The chemical problem here is a small, mostly helical surface where greasy patches sit directly beside charged and polar groups, so a binder has to bury the first without stranding the second. The target is DNA ligase from Enterobacteriaceae, possibly one domain of it, and the binder is an antibody Fv. Structures and binding outcomes alike are computed; nothing on this page has been measured.

Target sequence: MEPIEQQLTELRTTLRHHEYLYHVMDAPEIPDAEYDRLMRELRELEAQRPDLITPDSPTQRVARRR

Starting design: VH: QVQLQESGPGLVKPSETLSLTCTVSGGSISSSTSEWGWIRQPPGKGLEWIGSIHFFGITLYNPSLKSRVTISVDTSKNQFSLKMNSMTAADTAVYYCARGKFTPKPGVPDIFSLYFDYWGQGTLVTVSS VL: QSALTQPPSVSGAPGQRVAISCTGSSADIGSGLIVHWYQQLPRTAPKLLIYGNDKRPSGVPDRFSGSQSGTSASLVITGLQPEDEADYFCQSYVLRIIRSVFGTGTKVTVL

Here is the predicted structure of the unmutated complex.
């Protein structure tokens, strides 16, 4: 696995964990600004390697319901 | 590469508060994909997860310890800390800090798990009168 | 609440194969089980050996392998070496209760 593939996997999974805490568990929310920063970081990595964008990436979802 | 080092007192009196610090070197505590955890091991026994923190302050705690545990981060010092109130003899253990990462189940990205890839050397904390 | 059960000990001669089981005891652990393994040499910190059921970090010999099926996982050591004598712990993260859980531990003895 390439280093950037590992980075993408870690970042996507980190975002999914925060989403799980927010939507499924009564756990503290991360600030919206920090969630947005993580999403920008993910989008930047995907822009470097568009061939590594997956259909299940957080960036590819229809708007997340709150 | 990333190295972690625990520091704090080796002896704590019953009912007092344990305070430990983990210093991170060779990497940043502000990593967007890292969790920072505390795990303990009573002498000759198994491992018990205490809790984990992301650098912007979101914490997860072992429910059996949550009422007396606080984990915090100081990004300016590249450190995270553990406070545990109301110490008893049962809390005598080696205390480890560790870096955590998430990994998904292949093909099922909504199923994932936290693992600890770098560990400190551990520090023995004895609770004794 | 949930625990991961391991045999207390296993043994083998140099060059042999040993296997260590890690079994979830409840539905909480069995759903989507992902197991990680740590080696703890005497008087040292645990070291990551296997993560994500079967992934080996850089520097871990390929004689260590992991697998998972149902509510159980297995660590296999082939070509057993004297330096493999250690305690081995499995660990999982139980999403439903947001808890990291370690196994009971297995001592490997090299005969």
């Amino acid at each position: 696995m390439e280093p950037i593939e590992q980075q993408l996997t870690e970042l996507r999974t980190t975002l999914r964990h925060h989403e799980y805490l927010y939507h499924v568990m009564d756990a503290p929310e991360i600030p919206d600004a920090e969630y947005d920063r993580l999403m920008r970081e993910l989008r930047e990595l995907e822009a470097q390697r568009p061939d590594l964008i997956t259909p299940d990436s957080p960036t590819q979802r229809v708007a997340r319901r709150r | 590469q990333v190295q972690l080092q625990e520091s704090g007192p080796g002896l704590v009196k019953p009912s007092e508060t344990l305070s430990l610090t983990c210093t991170v070197s060779g990497g940043s505590i502000s990593s967007s994909t890292s969790e920072w955890g505390w795990i303990r091991q009573p002498p000759g026994k198994g491992l018990e997860w205490i809790g984990s923190i992301h650098f912007f302050g979101i914490t997860l705690y072992n429910p059996s310890l949550k009422s007396r545990v606080t984990i915090s981060v100081d990004t300016s010092k590249n450190q995270f800390s553990l406070k545990m109130n109301s110490m008893t003899a049962a809390d005598t253990a080696v205390y480890y800090c560790a870096r955590g990462k998430f990994t998904p189940k292949p093909g099922v990205p909504d199923i994932f798990s936290l693992y600890f890839d770098y560990w400190g050397q551990g520090t023995l904390v004895t609770v004794s009168s | 609440q949930s625990a991961l059960t391991q045999p207390p000990s296993v043994s083998g001669a140099p060059g042999q194969r040993v296997a260590i089981s890690c079994t979830g005891s409840s539905a909480d652990i069995g759903s989507g089980l992902i197991v990680h393994w740590y080696q703890q040499l005497p008087r040292t910190a645990p070291k990551l050996l296997i993560y994500g059921n079967d992934k080996r970090p850089s520097g871990v010999p390929d004689r260590f392998s992991g697998s998972q099926s149902g509510t159980s996982a297995s660590l296999v050591i082939t070509g057993l070496q004297p330096e493999d004598e250690a305690d081995y712990f499995c660990q999982s993260y139980v999403l439903r209760i947001i808890r990291s859980v370690f196994g009971t531990g297995t001592k490997v003895t090299v005969l």

H: marks the heavy chain and L: the light chain; residues without a prefix belong to the target. Numbering runs sequentially along each chain, not by an antibody scheme. At the site, L11, Y20, L21 and I30 offer hydrophobic surface, while E10, R16, E34, R37 and E41 carry charge. H17 and H18 can both stack and hydrogen-bond. Each step is compared with the parent sequence, meaning the best design so far.

## Step 1: H:F112→L

H:F112, in CDR-H3, packs on T13, R16 and H17 in the starting design. The mutation swaps its aromatic ring for a smaller aliphatic chain.

Owing to H:F112→L, the complex is predicted to weaken greatly, and the parent sequence stays. The model gives no dependable placement for the leucine. A likely reason is the loss of the flat ring that covers R16 and H17.

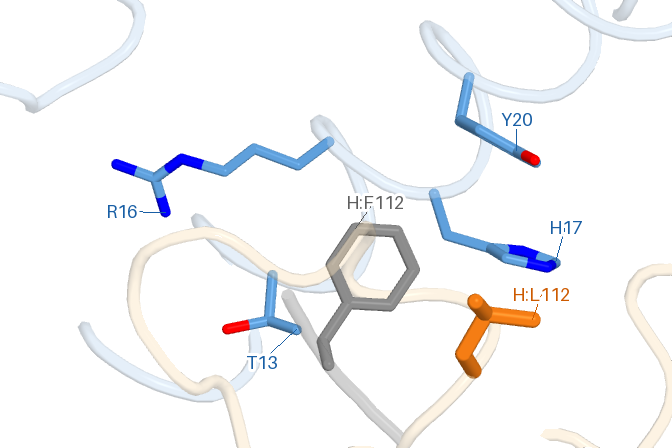
H:F112→L, with the old side chain in gray, the new one in orange and target residues T13, R16, H17 and Y20 in blue. Dashes in these pictures mark polar contacts in a single prediction; the description keeps to bonds found in a majority of the models.

## Step 2: H:T33→S

H:T33, in CDR-H1, packs on E10 and L11. Serine keeps the hydroxyl and drops one methyl group.

Note re H:T33→S: it is predicted to weaken affinity for the target severely, so the parent sequence is kept. No new contacts can be read with confidence. The missing methyl probably matters against L11, though so large an effect from so small a change is not fully explained.

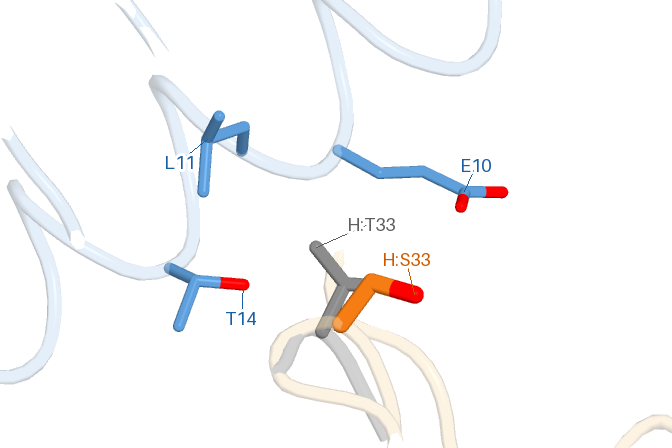
H:T33→S beside target residues E10, L11 and T14.

## Step 3: H:F56→Y with L:I98→V

H:F56, in CDR-H2, packs on H18, I30 and E34. L:I98, in CDR-L3, packs on Y20, L21 and M25. One mutation adds a hydroxyl to a ring; the other trims an aliphatic chain.

The entry for this pair lists its predicted effect on binding as null, and the parent sequence is unchanged. H:Y56 hydrogen-bonds to H18 and also reaches P31, while L:V98 keeps its old neighbors. Both changes are conservative, which may be why little moves, but a gain and a loss could also be cancelling.

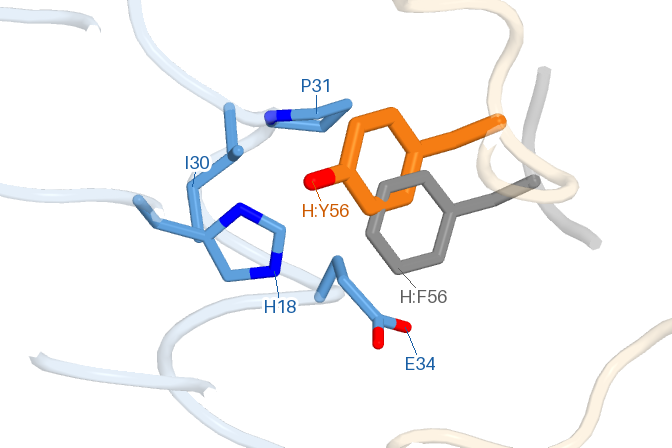
H:F56→Y beside target residues H18, I30, P31 and E34.

## Step 4: L:Y93→H with L:I98→F

L:Y93, in CDR-L3, hydrogen-bonds to H17 and packs on it. L:I98 still covers Y20, L21 and M25. The pair puts an imidazole at the first position and a bulkier aromatic ring at the second.

Owing to these two mutations, the complex is expected to weaken sharply; the parent sequence holds. Neither new side chain is placed reliably. Histidine may be a poorer partner for H17 than tyrosine, but the step cannot separate the two changes.

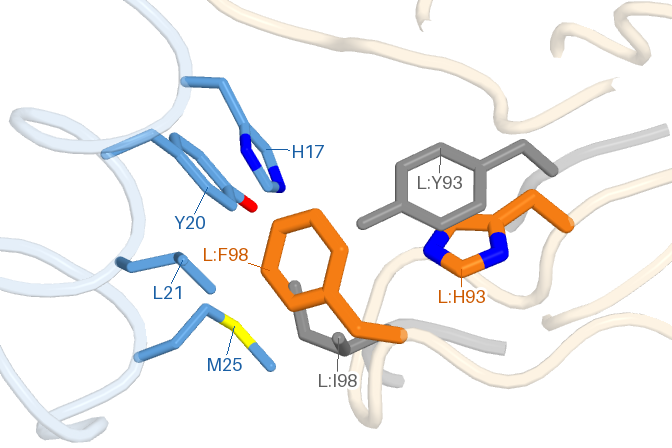
L:Y93→H and L:I98→F beside target residues H17, Y20, L21 and M25.

## Step 5: H:P104→H

H:P104, in CDR-H3, packs on T9. Histidine replaces a compact, rigid residue with a larger polar ring.

Note re H:P104→H: it is predicted to weaken affinity for the target, and the parent sequence remains. The histidine has no trustworthy position in the model. Proline's rigidity may help hold this loop in shape.

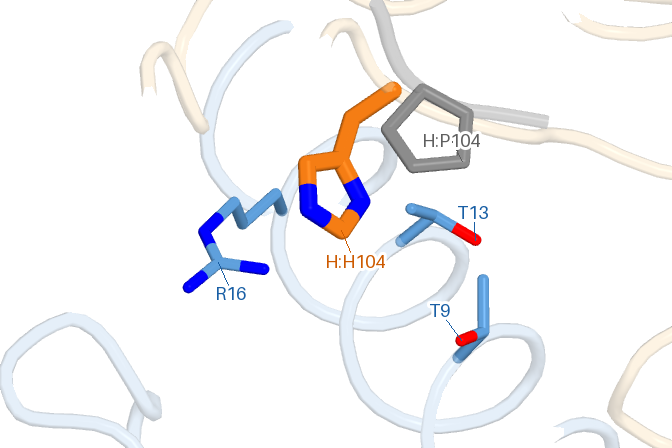
H:P104→H beside target residues T9, T13 and R16.

## Step 6: H:F56→V

The parent sequence still has H:F56 against H18, I30 and E34. Valine stays hydrophobic but is much smaller and has no ring.

The entry for H:F56→V lists its predicted effect on binding as strongly unfavorable, so the parent sequence stands. The valine's contacts cannot be assigned. It is probably too short to fill the space between H18 and I30.

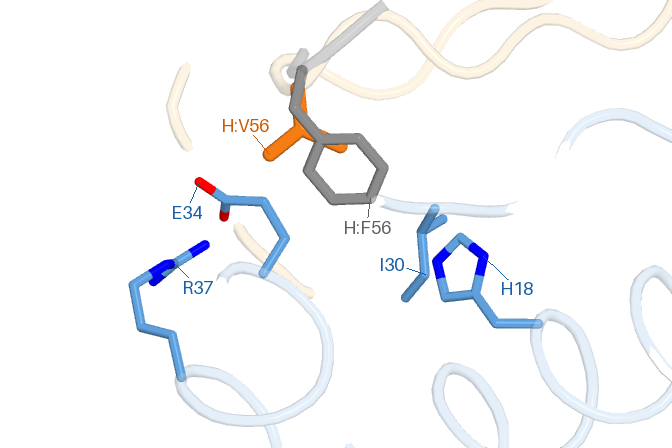
H:F56→V beside target residues H18, I30, E34 and R37.

## Step 7: L:Y93→F

L:Y93 both hydrogen-bonds to H17 and packs on it. Phenylalanine keeps the ring and removes only the hydroxyl, making this a clean test of that group.

Owing to L:Y93→F, the complex is predicted to weaken greatly, and the parent sequence is retained. The new side chain has no reliable pose. The inference is that the ring alone is not enough beside H17 and that the polar hydroxyl matters.

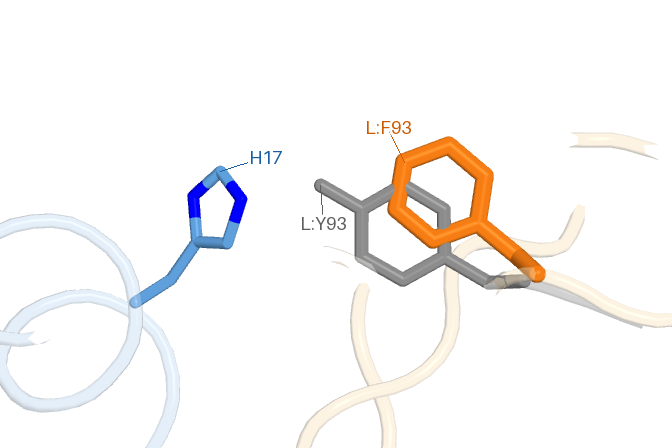
L:Y93→F beside target residue H17.

## Step 8: H:L60→R, H:F102→L and H:P109→E

H:L60, in CDR-H2, packs on L21. In CDR-H3, H:F102 covers T13 and H17, and H:P109 sits on R16 and D56. The mutations bring in a positive charge, a smaller aliphatic chain and a negative charge.

Note re this trio: it is expected to weaken affinity for the target, and the parent sequence does not change. None of the three is placed dependably. Arginine against L21 and glutamate near D56 both look ill-matched, but no single mutation can be blamed.

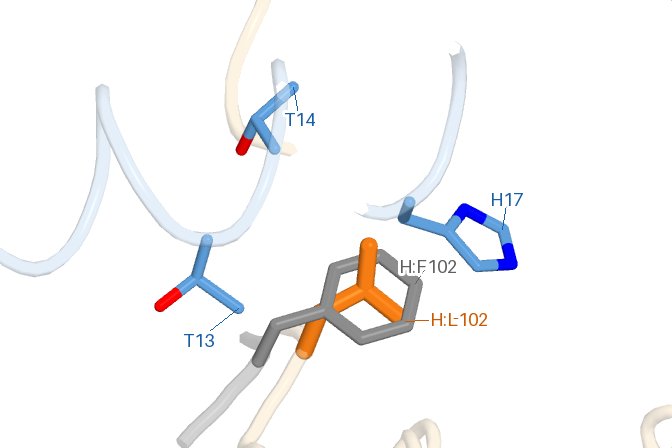
H:F102→L beside target residues T13, T14 and H17.

## Step 9: H:F55→Y with H:F102→W

H:F55, in CDR-H2, only grazes E34 and R37, while H:F102 packs on T13 and H17. The first mutation adds a hydroxyl; the second enlarges the ring.

The entry for this pair lists its predicted effect on binding as unfavorable, leaving the parent sequence in place. Neither new side chain has a clear position. Tryptophan may be too large for the space at T13 and H17, though the pair is not resolved.

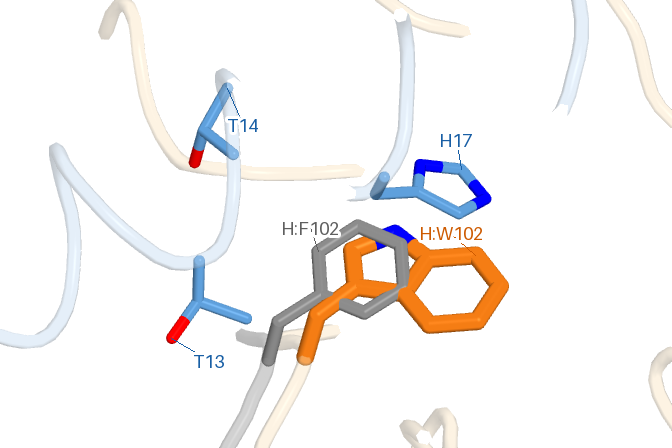
H:F102→W beside target residues T13, T14 and H17.

## Step 10: H:P109→Y

H:P109 packs on R16 and D56. Tyrosine is larger, flexible and aromatic.

Owing to H:P109→Y, the complex is predicted to weaken severely; the parent sequence stays. The tyrosine's contacts are not resolved. Its bulk probably does not suit a spot filled by a compact proline.

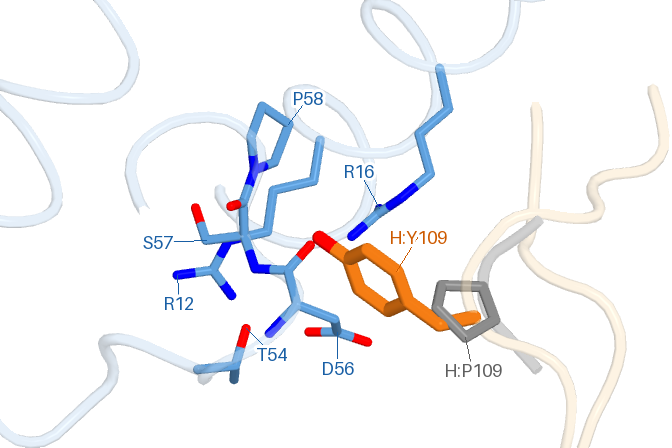
H:P109→Y beside target residues R12, R16, T54, D56, S57 and P58.

## Step 11: L:G30→S with L:R96→S

L:G30, in CDR-L1, has no steady contact with the target. L:R96, in CDR-L3, makes only marginal contact with Y20 and M25. Both become serine, which removes a positive charge from the second position.

Note re this pair: it is predicted to improve affinity for the target, and it becomes the new parent sequence. The direct contacts hardly change, so they do not explain the gain. Nor can it be assigned to one mutation.

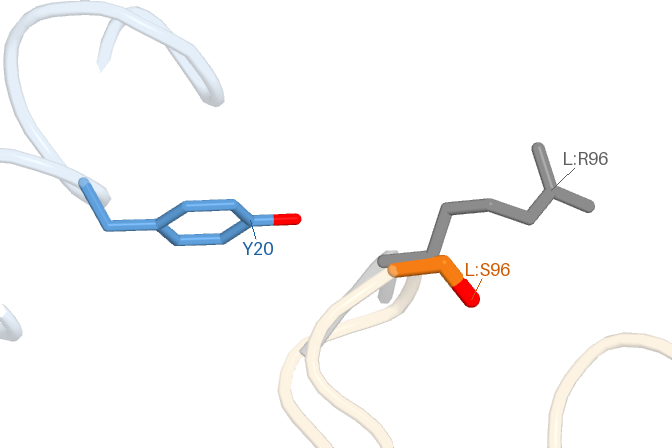
L:R96→S beside target residue Y20.

## Step 12: H:S32→Q, H:P109→W and L:Y93→R

H:S32, in CDR-H1, hydrogen-bonds to E41. H:P109 packs on R16 and D56, and L:Y93 bonds to and packs on H17. All three replacements are larger, and the last is positively charged.

The entry for this trio lists its predicted effect on binding as strongly unfavorable, so the Step 11 parent sequence continues. No new contact is dependable. Three contacting positions change at once, and the cause cannot be divided among them.

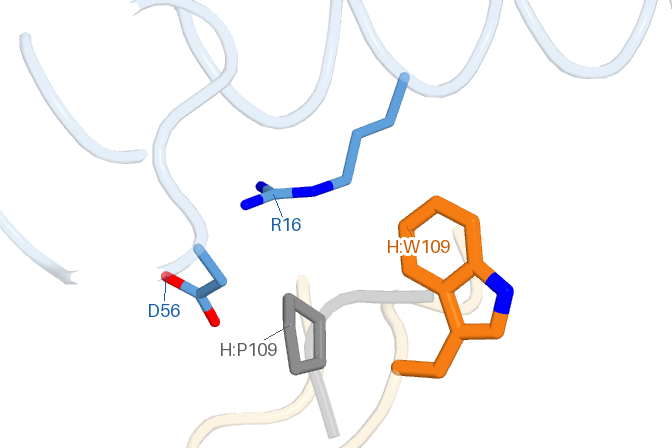
H:P109→W beside target residues R16 and D56.

## Step 13: H:F102→S

H:F102 packs on T13 and H17. Serine is small and polar.

Owing to H:F102→S, the complex is predicted to weaken greatly, and the parent sequence is kept. H:S102 still touches T13 but loses H17; H:F56 gains P31, which does not compensate. The likely cause is lost aromatic surface against H17.

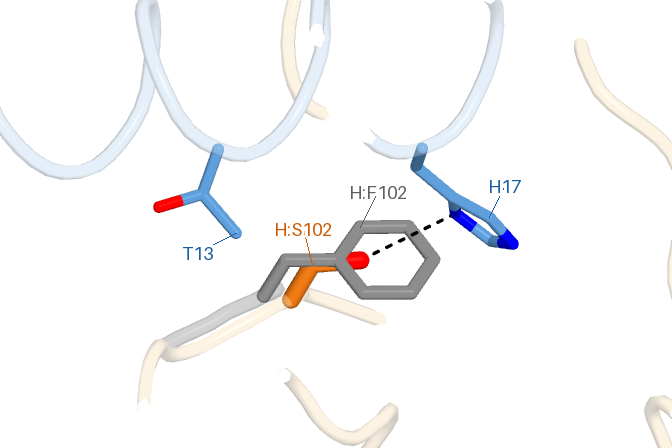
H:F102→S beside target residues T13 and H17.

## Step 14: H:H54→Y

H:H54, in CDR-H2, packs on H18. Tyrosine offers a larger ring and a hydroxyl.

Note re H:H54→Y: it is predicted to improve affinity for the target, and it joins the parent sequence. H:Y54 packs on both H17 and H18 and hydrogen-bonds to H17. Nearby, H:I58 gains P28 and E29 and H:L60 gains P28, while L:I98 lets go of Y20 and M25. The broader, polar-tipped ring probably suits the paired histidines.

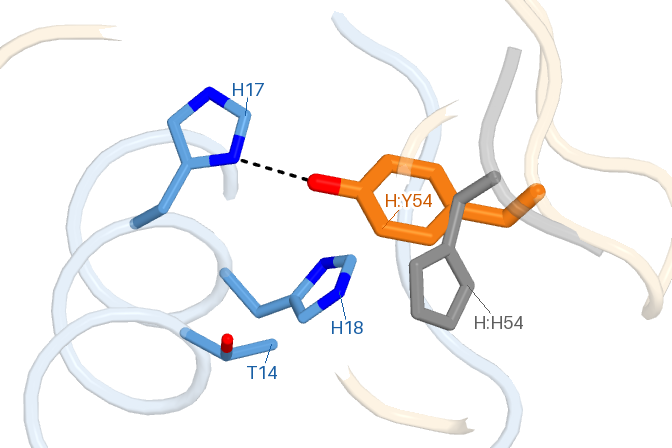
H:H54→Y beside target residues T14, H17 and H18.

## Step 15: H:F55→Y, L:S96→R and L:I98→E

H:F55 now packs on R37, L:S96 grazes Y20, and L:I98 packs on L21 and V24. The mutations add a hydroxyl, restore the arginine at L:96 and put a negative charge at L:98.

The entry for this trio lists its predicted effect on binding as strongly unfavorable; the parent sequence stays. H:Y55 and L:E98 gain hydrogen bonds to E34 and H17, but L:Y93 loses its packing on H17 and the backbone of L:L95 loses its bond to Y20. A charge in the greasy L:98 spot may be disruptive, although the step does not isolate it.

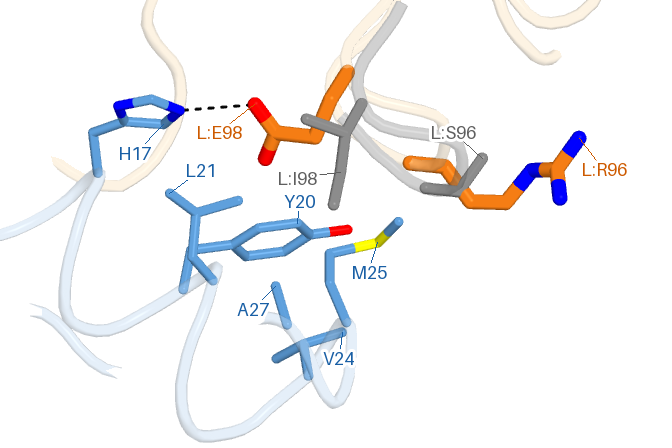
L:S96→R and L:I98→E beside target residues H17, Y20, L21, V24, M25 and A27.

## Step 16: H:Y54→G, H:T59→S and H:F112→L

H:Y54 holds H17 and H18, H:T59 in CDR-H2 brushes P28, and H:F112 packs on T13, R16 and H17. All three side chains shrink.

Owing to these mutations, the complex is expected to weaken sharply, and the parent sequence remains. The new side chains have no reliable poses. Two aromatic rings disappear together, a plausible but unseparated cause.

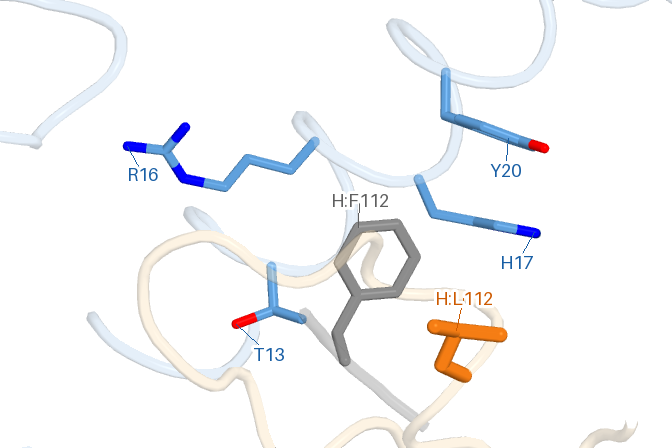
H:F112→L beside target residues T13, R16, H17 and Y20.

## Step 17: H:F55→Y, H:F56→Y and H:T103→V

H:F55 packs on R37, and H:F56 on H18, I30, P31 and E34. H:T103, in CDR-H3, barely meets T13. Two rings gain hydroxyls, and a threonine becomes valine.

Note re this trio: it is predicted to improve affinity for the target, and it becomes the parent sequence. H:Y55 hydrogen-bonds to R37 and H:Y56 to H18, with H:Y56 also reaching L38; H:V103 has no steady contact. Some minor packing is lost elsewhere. Polar tips on aromatic rings suit this mixed surface, though the gain belongs to the trio.

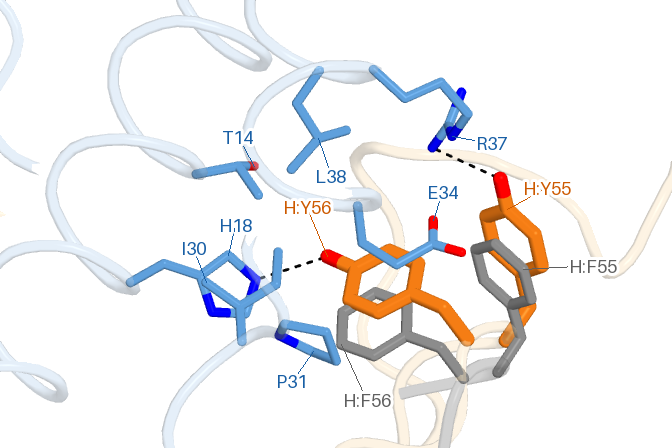
H:F55→Y and H:F56→Y beside target residues T14, H18, I30, P31, E34, R37 and L38.

## Step 18: H:T59→D with H:F112→M

H:T59 brushes P28, and H:F112 packs on T13, R16 and H17. The pair introduces a negative charge and a flexible, non-aromatic chain.

The entry for this pair lists its predicted effect on binding as unfavorable, so the Step 17 parent sequence stands. H:M112 touches the same residues as the phenylalanine, yet H:S32 loses its bond to E41 and H:D59 has no steady contact. Methionine may replace the ring's reach but not its aromatic character; the aspartate could contribute too.

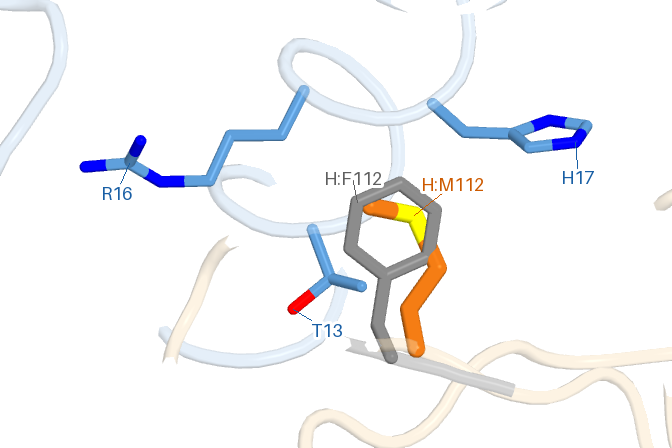
H:F112→M beside target residues T13, R16 and H17.

## The final design and what this target wants

The design from Step 17 is the overall best, and it is predicted to bind far better than the starting design.

Final design: VH: QVQLQESGPGLVKPSETLSLTCTVSGGSISSSTSEWGWIRQPPGKGLEWIGSIYYYGITLYNPSLKSRVTISVDTSKNQFSLKMNSMTAADTAVYYCARGKFVPKPGVPDIFSLYFDYWGQGTLVTVSS VL: QSALTQPPSVSGAPGQRVAISCTGSSADISSGLIVHWYQQLPRTAPKLLIYGNDKRPSGVPDRFSGSQSGTSASLVITGLQPEDEADYFCQSYVLSIIRSVFGTGTKVTVL

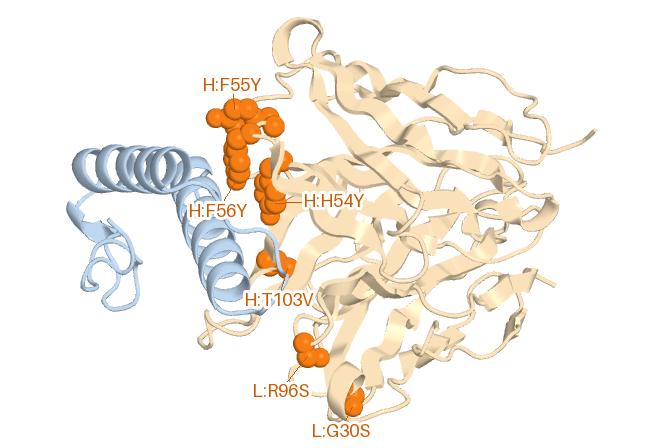
The whole final complex, with the target in pale blue, the binder in pale orange and the side chains that differ from the start as orange spheres.

The predictions favor aromatic side chains around H17 and H18. H:F102 and H:F112 are best left as phenylalanine: every replacement tried comes out worse, although only serine at H:102 and leucine at H:112 were tested alone. L:93 wants tyrosine, hydroxyl included. Tyrosine is favored at H:54 on its own evidence. At H:56 a large ring is needed, since valine fails; tyrosine there was neutral in one combination and part of a gain in another. Tyrosine at H:55 has mixed results and succeeded only alongside H:Y56 and H:V103.

Around this core, the predictions favor keeping H:T33 against E10 and L11, and the compact prolines H:P104 and H:P109. H:K101, never varied, forms a salt bridge with E10. L:98 looks best aliphatic, and serine looks preferable to arginine at L:96, but both readings rest on combined mutations. What to avoid is shrinking the central rings, crowding the proline positions, or placing charge against the greasy patch near L21.